Single edits and small combinations in a nanobody against an acidic helix and a polar loop

The target is 8-oxo-dGTP diphosphatase from Marinicella, an enzyme that clears oxidized nucleotides. The binder covers a surface with two characters: a helix and nearby loop rich in glutamate, with an arginine among the acids, and a polar loop offering amide side chains and exposed backbone. The binder is a nanobody, a single antibody domain with three variable loops (CDRs). All structures and outcomes below were computed by a structure prediction model; none was measured in an assay.

Target sequence: MSRQIELNQPQQIVVLVLENSQGDILLTQRQAGKHLEGYWEFPGGKVEAPESLLEALERESLEEINYQPINPTLLIKLTHSYPNKTVQLHVYHCLAHNPQVHANEKQAMIWHHKSKLSSVKLPAANLKIINLLNK
Starting binder sequence: QVQLVESGGGLVQAGGSLRLSCAASGSIFNAPYTGWYRQAPGKQREVVATSLGGGNPIYADSVKGRFTISRDNDKNTVDLQMNNLKPEDTADYYCRAFEKGKGKKPKFYWGQGTQVTVSS

Residues are numbered sequentially along each chain, not by an antibody scheme. On the target, E55, E58, R59, L62 and E63 lie on the helix, E48 and E51 in a loop beside it, and N66, Y67, Q68 and I70 in the polar loop. In the starting model, binder Y33 (CDR1) packed on L62 and hydrogen-bonded to its backbone, and to N66 and N104. Framework Y37 hydrogen-bonded to E58, and V47 packed on Q68. CDR2 supplied T50 and I58 to the polar loop. CDR3 supplied R96, which formed a salt bridge with E58, and F98, P106 and F108, which all packed on R59.

1. Step 1 was the edit T50L in CDR2. T50 packed on target Q68 and hydrogen-bonded to it; leucine is larger and purely nonpolar. The edit ranked worse, so the working design remained the starting sequence. The model gave no trustworthy placement for L50, so its contacts cannot be read. A likely reason is that leucine's side chain cannot hydrogen-bond to the Q68 amide.

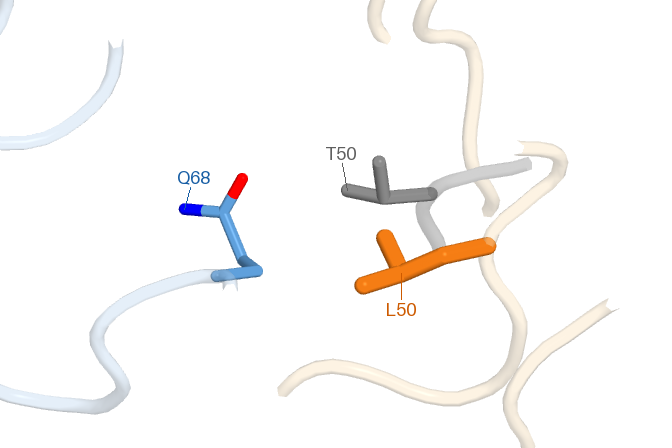
Close-up of T50L near target Q68, with the old side chain in gray, the new one in orange and the target residue in blue. Throughout, dashed lines are the polar contacts of just the one model drawn; some don't hold up in repeat predictions, and the text doesn't count them.

2. Step 2 joined two CDR2 edits, G54S+G55S. Both glycines only grazed target N66, and serine adds a small hydroxyl at each position. The pair was predicted to be neutral, and it was not carried forward. S55 gained a hydrogen bond to N66, while S54 held no lasting contact. Elsewhere, F98 lost its packing on E63, and F108 moved from R59 to E55. The new bond may simply have been offset by these shifts.

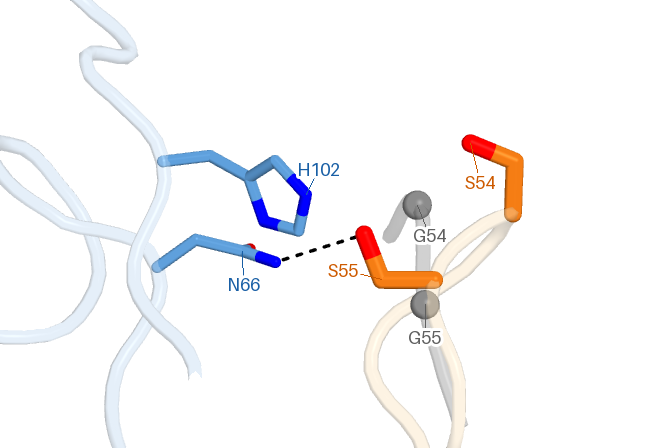
Close-up of G54S and G55S, with target N66 and H102.

3. Step 3 was I58Q, also in CDR2. I58 packed on target Y67, Q68 and I70; glutamine exchanges a branched nonpolar side chain for a polar amide. This edit was predicted to strengthen binding, and I58Q entered the working design. Q58 kept the packing on Y67 and Q68, gave up I70, and hydrogen-bonded to the backbone of Q68. Its amide probably suits this polar loop better. In CDR3, P106 now also packed on E48, and F108 on E55.

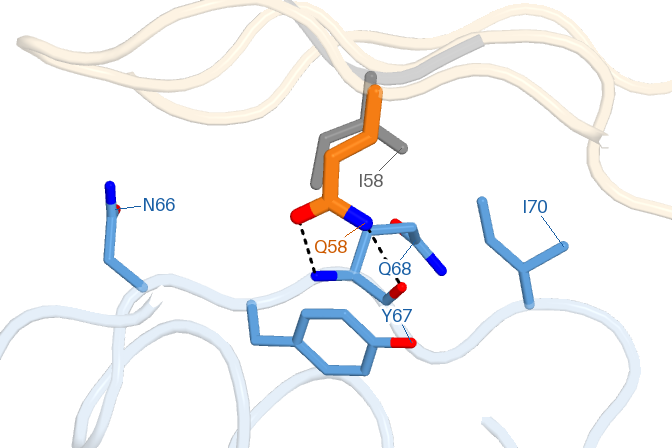
Close-up of I58Q, with target N66, Y67, Q68 and I70.

4. Step 4 turned to CDR3 with P106V. P106 packed on target E48 and R59. Valine is similar in size and also nonpolar, but lacks proline's ring, which stiffens the backbone. The edit was predicted to be strongly deleterious, and P106 stayed. No reliable pose emerged for V106. Since valine could still pack on its neighbors, the lost rigidity is one possible cause, though the contacts cannot confirm it.

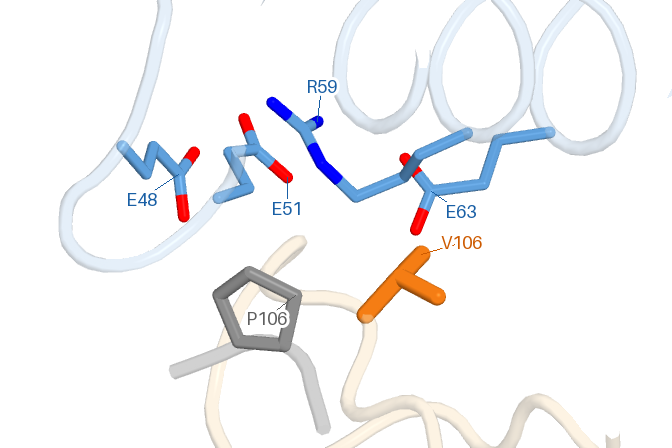
Close-up of P106V laid onto the earlier design's pose, with target E48, E51, R59 and E63.

5. Step 5 combined F98R+F108I in CDR3. F98 packed on target R59 and F108 on E55. The edits replace one aromatic ring with a long, positively charged chain and the other with a branched aliphatic one. Together they ranked worse, and the working design was unchanged. R98 packed on L62 instead, and I108 found no stable partner. Y33 lost its bond to the L62 backbone, T50 its bond to Q68, and P106 its packing on E48. Loss of aromatic surface may have contributed, but the pair cannot show which edit mattered more.

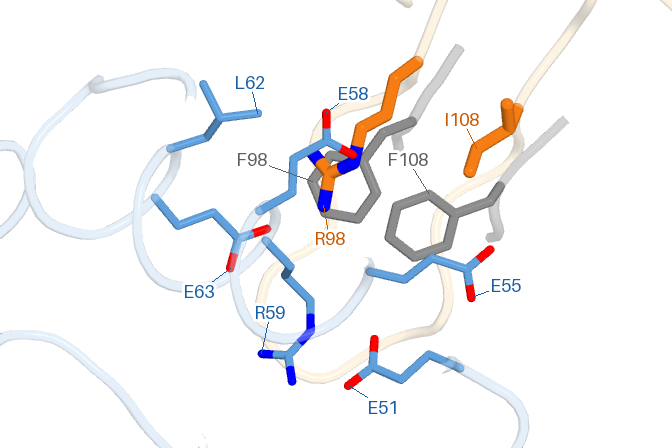
Close-up of F98R and F108I, with target E51, E55, E58, R59, L62 and E63.

6. Step 6 was L52M in CDR2. L52 made only marginal contact with target L62, N66 and Q68, and methionine is a nonpolar side chain of similar size but more flexible. Binding was predicted to weaken by a large margin, so L52 was kept. The variant could not be placed with confidence, and the slight contacts of L52 do not explain so large a drop.

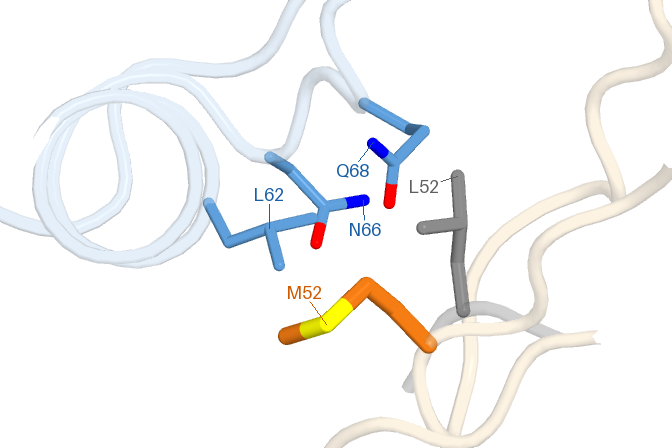
Close-up of L52M laid onto the earlier design's pose, with target L62, N66 and Q68.

7. Step 7 was F98D. F98 packed on target R59, and aspartate offers a short, negatively charged side chain, with E63 also nearby. The edit ranked far worse and was dropped. No dependable position was predicted for D98. An opposite charge to R59 evidently did not make up for the change in the model; the likely loss is the broad aromatic surface.

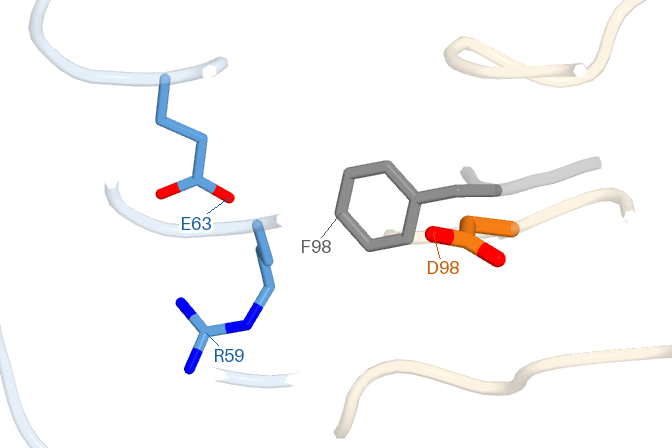
Close-up of F98D, with target R59 and E63.

8. Step 8 paired Y59D in CDR2 with P106I in CDR3. Y59 only brushed target I70, while P106 packed on E48 and R59. One edit swaps a ring for a charge, the other proline for a larger, flexible-backbone aliphatic residue. The pair was predicted to diminish binding severely, and neither edit was retained. Neither new residue had a pose firm enough to interpret. A charge near nonpolar I70 could be unfavorable, but the two effects cannot be separated.

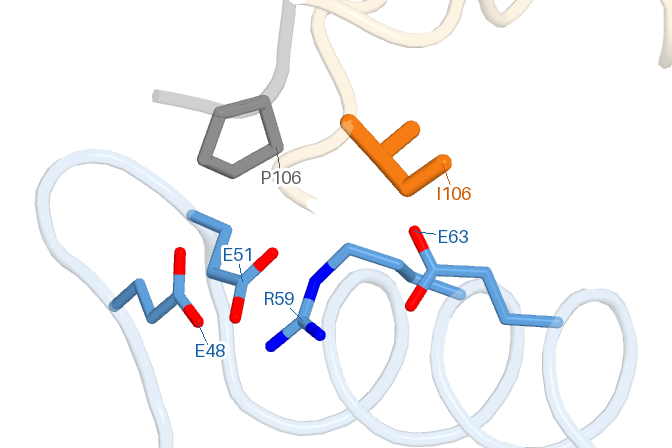
Close-up of P106I laid onto the earlier design's pose, with target E48, E51, R59 and E63.

9. Step 9 returned to position 98 with F98A. The phenylalanine still packed on target R59; alanine keeps only a small nonpolar stub. The prediction was strongly deleterious, leaving F98 in place. The model again failed to settle the variant at the interface. Alanine brings no charge, so lost size and aromatic surface are the simplest explanation, and they fit the aspartate result too.

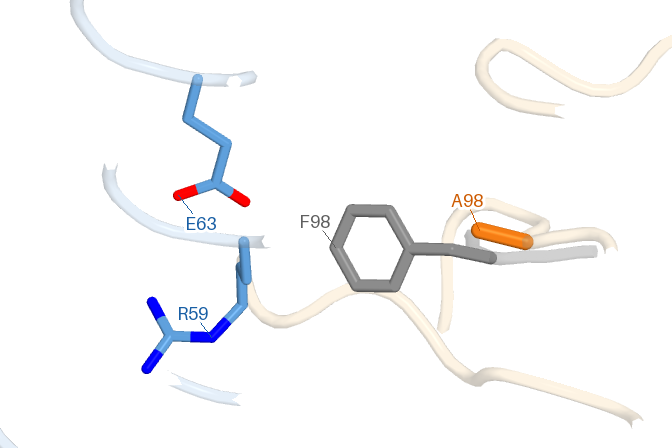
Close-up of F98A laid onto the earlier design's pose, with target R59 and E63.

10. Step 10 was Y33Q in CDR1. Y33 packed on target L62 and hydrogen-bonded to its backbone and to N66; glutamine is smaller, polar and not aromatic. The edit was predicted to be neutral, and Y33 stayed. Q33 kept only the packing on L62. Y37 and R96 gained hydrogen bonds to Q68, and F98 packed on L62, while Y37 lost E58, T50 lost Q68, and P106 lost E48. The gains elsewhere may have balanced the losses.

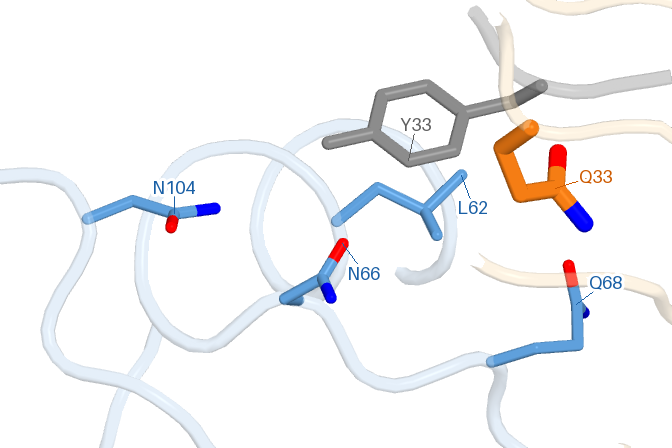
Close-up of Y33Q, with target L62, N66, Q68 and N104.

11. Step 11 was P106D. P106 packed on target E48 and R59, and aspartate brings a negative charge to a place with both acidic and basic neighbors. It ranked about level with the working design, which was left as it was. D106 packed on R59 but sat close to E63, which carries the same charge. Attraction to one and repulsion from the other may roughly have cancelled.

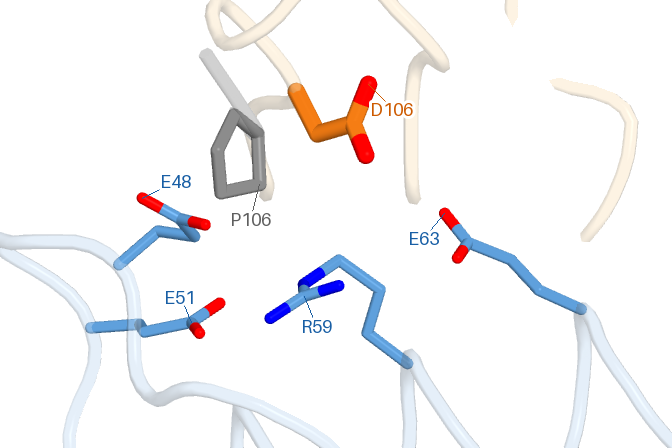
Close-up of P106D, with target E48, E51, R59 and E63.

12. Step 12 was Q58W, at the position changed in step 3. Q58 packed on target Y67 and Q68 and hydrogen-bonded to the Q68 backbone; tryptophan is much bulkier, with a large aromatic surface. Binding was predicted to be greatly weakened, and Q58 was kept. W58 had no convincing pose. Its bulk is the likely problem, since the smaller isoleucine had been tolerated better here.

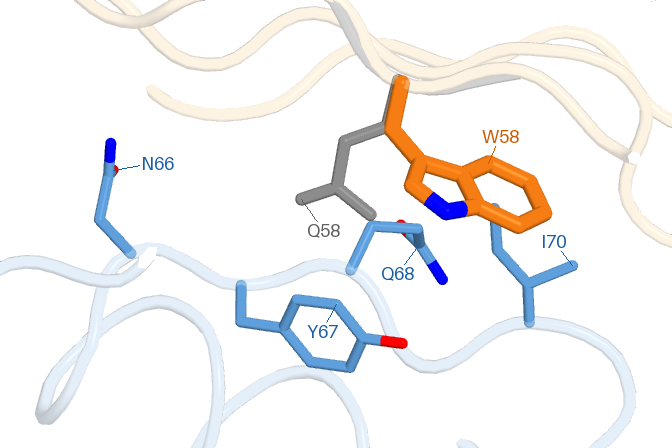
Close-up of Q58W laid onto the earlier design's pose, with target N66, Y67, Q68 and I70.

13. Step 13 was L52I. L52 lightly touched target L62, N66 and Q68, and isoleucine has the same atoms with the branch moved closer to the backbone. The edit ranked worse, and L52 remained. I52 still skimmed L62 and N66 but no longer reached Q68. So small a change in contact hardly accounts for the result; the shape of the side chain may matter within the binder itself.

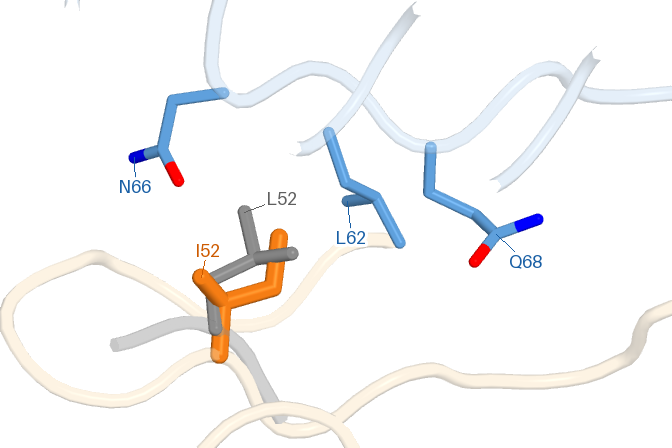
Close-up of L52I, with target L62, N66 and Q68.

14. Step 14 was F108Y in CDR3. F108 packed on target E55, and tyrosine keeps the ring while adding a hydroxyl. This was predicted to be beneficial, and F108Y joined I58Q in the working design. Y108 packed on E51 and E55 and hydrogen-bonded to E51 and to the backbone of E55, while F98 also came to pack on L62. The added hydroxyl, able to hydrogen-bond where phenylalanine cannot, is the likely reason.

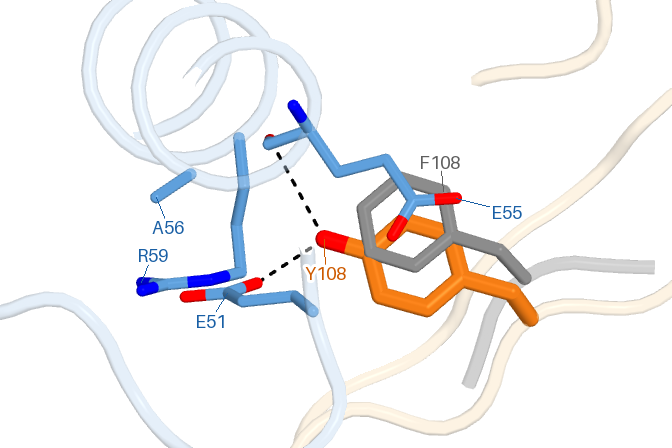
Close-up of F108Y, with target E51, E55, A56 and R59.

15. Step 15 joined K100R+P106V in CDR3. K100 formed a salt bridge with target E48 and packed on R59 despite their like charges, while P106 packed on E48 and R59. The combination was predicted to boost binding, and both edits were carried forward. R100 formed salt bridges with E48 and E63, still near R59, and V106 packed on R59 alone. The wider charge pairing is a plausible source of the gain. P106V had fared badly alone, but before Y108 was present, so its share here is unknown.

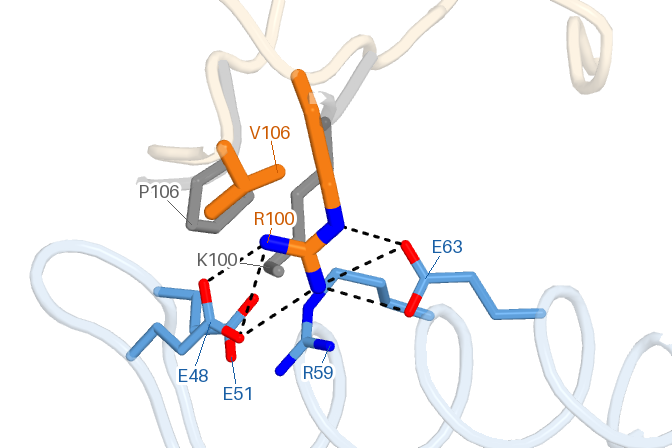
Close-up of K100R and P106V, with target E48, E51, R59 and E63.

16. Step 16 combined G54L in CDR2 with Y108F in CDR3. G54 barely met target N66; Y108 packed on E51 and E55 and hydrogen-bonded to E51 and the E55 backbone. The pair ranked worse, and the working design stood. L54 packed on H102 and made a hydrogen bond to N66 through its own backbone, while F108 packed on R59. Losing the tyrosine hydroxyl is a likely contributor, in line with step 14, but G54L was not tested separately.

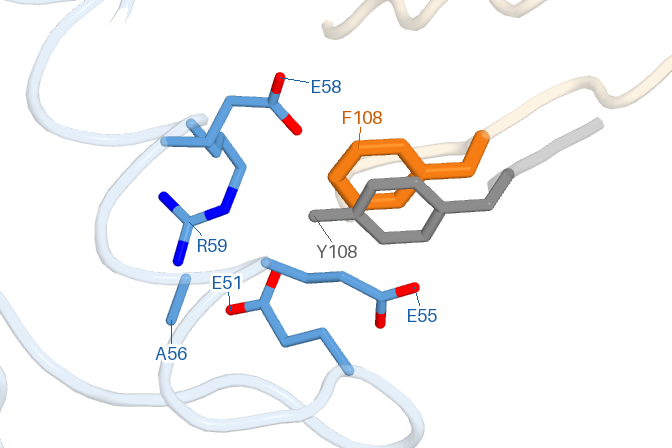
Close-up of Y108F, with target E51, E55, A56, E58 and R59.

The best design overall was therefore the one from step 15, carrying I58Q, K100R, P106V and F108Y. It ranked far better than the start, and its predicted interface was moderately confident.

Final binder sequence: QVQLVESGGGLVQAGGSLRLSCAASGSIFNAPYTGWYRQAPGKQREVVATSLGGGNPQYADSVKGRFTISRDNDKNTVDLQMNNLKPEDTADYYCRAFERGKGKKVKYYWGQGTQVTVSS

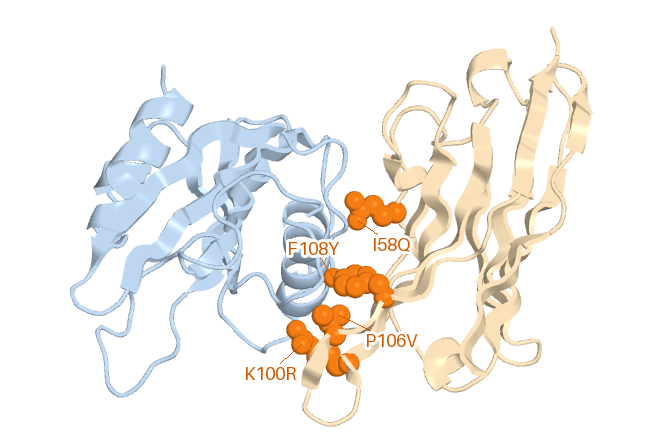
The whole final complex, with the target in pale blue, the binder in pale orange and the side chains that differ from the start as orange spheres.

What this target wants from a binder, as far as the predictions go, is an aromatic and basic CDR3 over the acidic helix, and modest polar side chains against the loop. At position 98 they favored phenylalanine, packed on R59 and L62; aspartate and alanine both ranked far worse. At 108 they favored tyrosine, whose ring and hydroxyl served E51 and E55. At 100, arginine reached both E48 and E63, though its benefit was seen only together with P106V. Position 106 depended on context: valine ranked far worse in one background and belonged to a better pair in another, while aspartate was neutral.

Facing the polar loop, the predictions favored threonine over leucine at 50 and glutamine at 58, where isoleucine was weaker and tryptophan much worse. Leucine at 52 was best left alone, for reasons the contacts do not reveal. Y33 tolerated glutamine, and serines at 54 and 55 changed little. What to avoid, on this evidence, is trimming the ring at 98, crowding position 58, or giving up the hydrogen-bonding side chain at 50.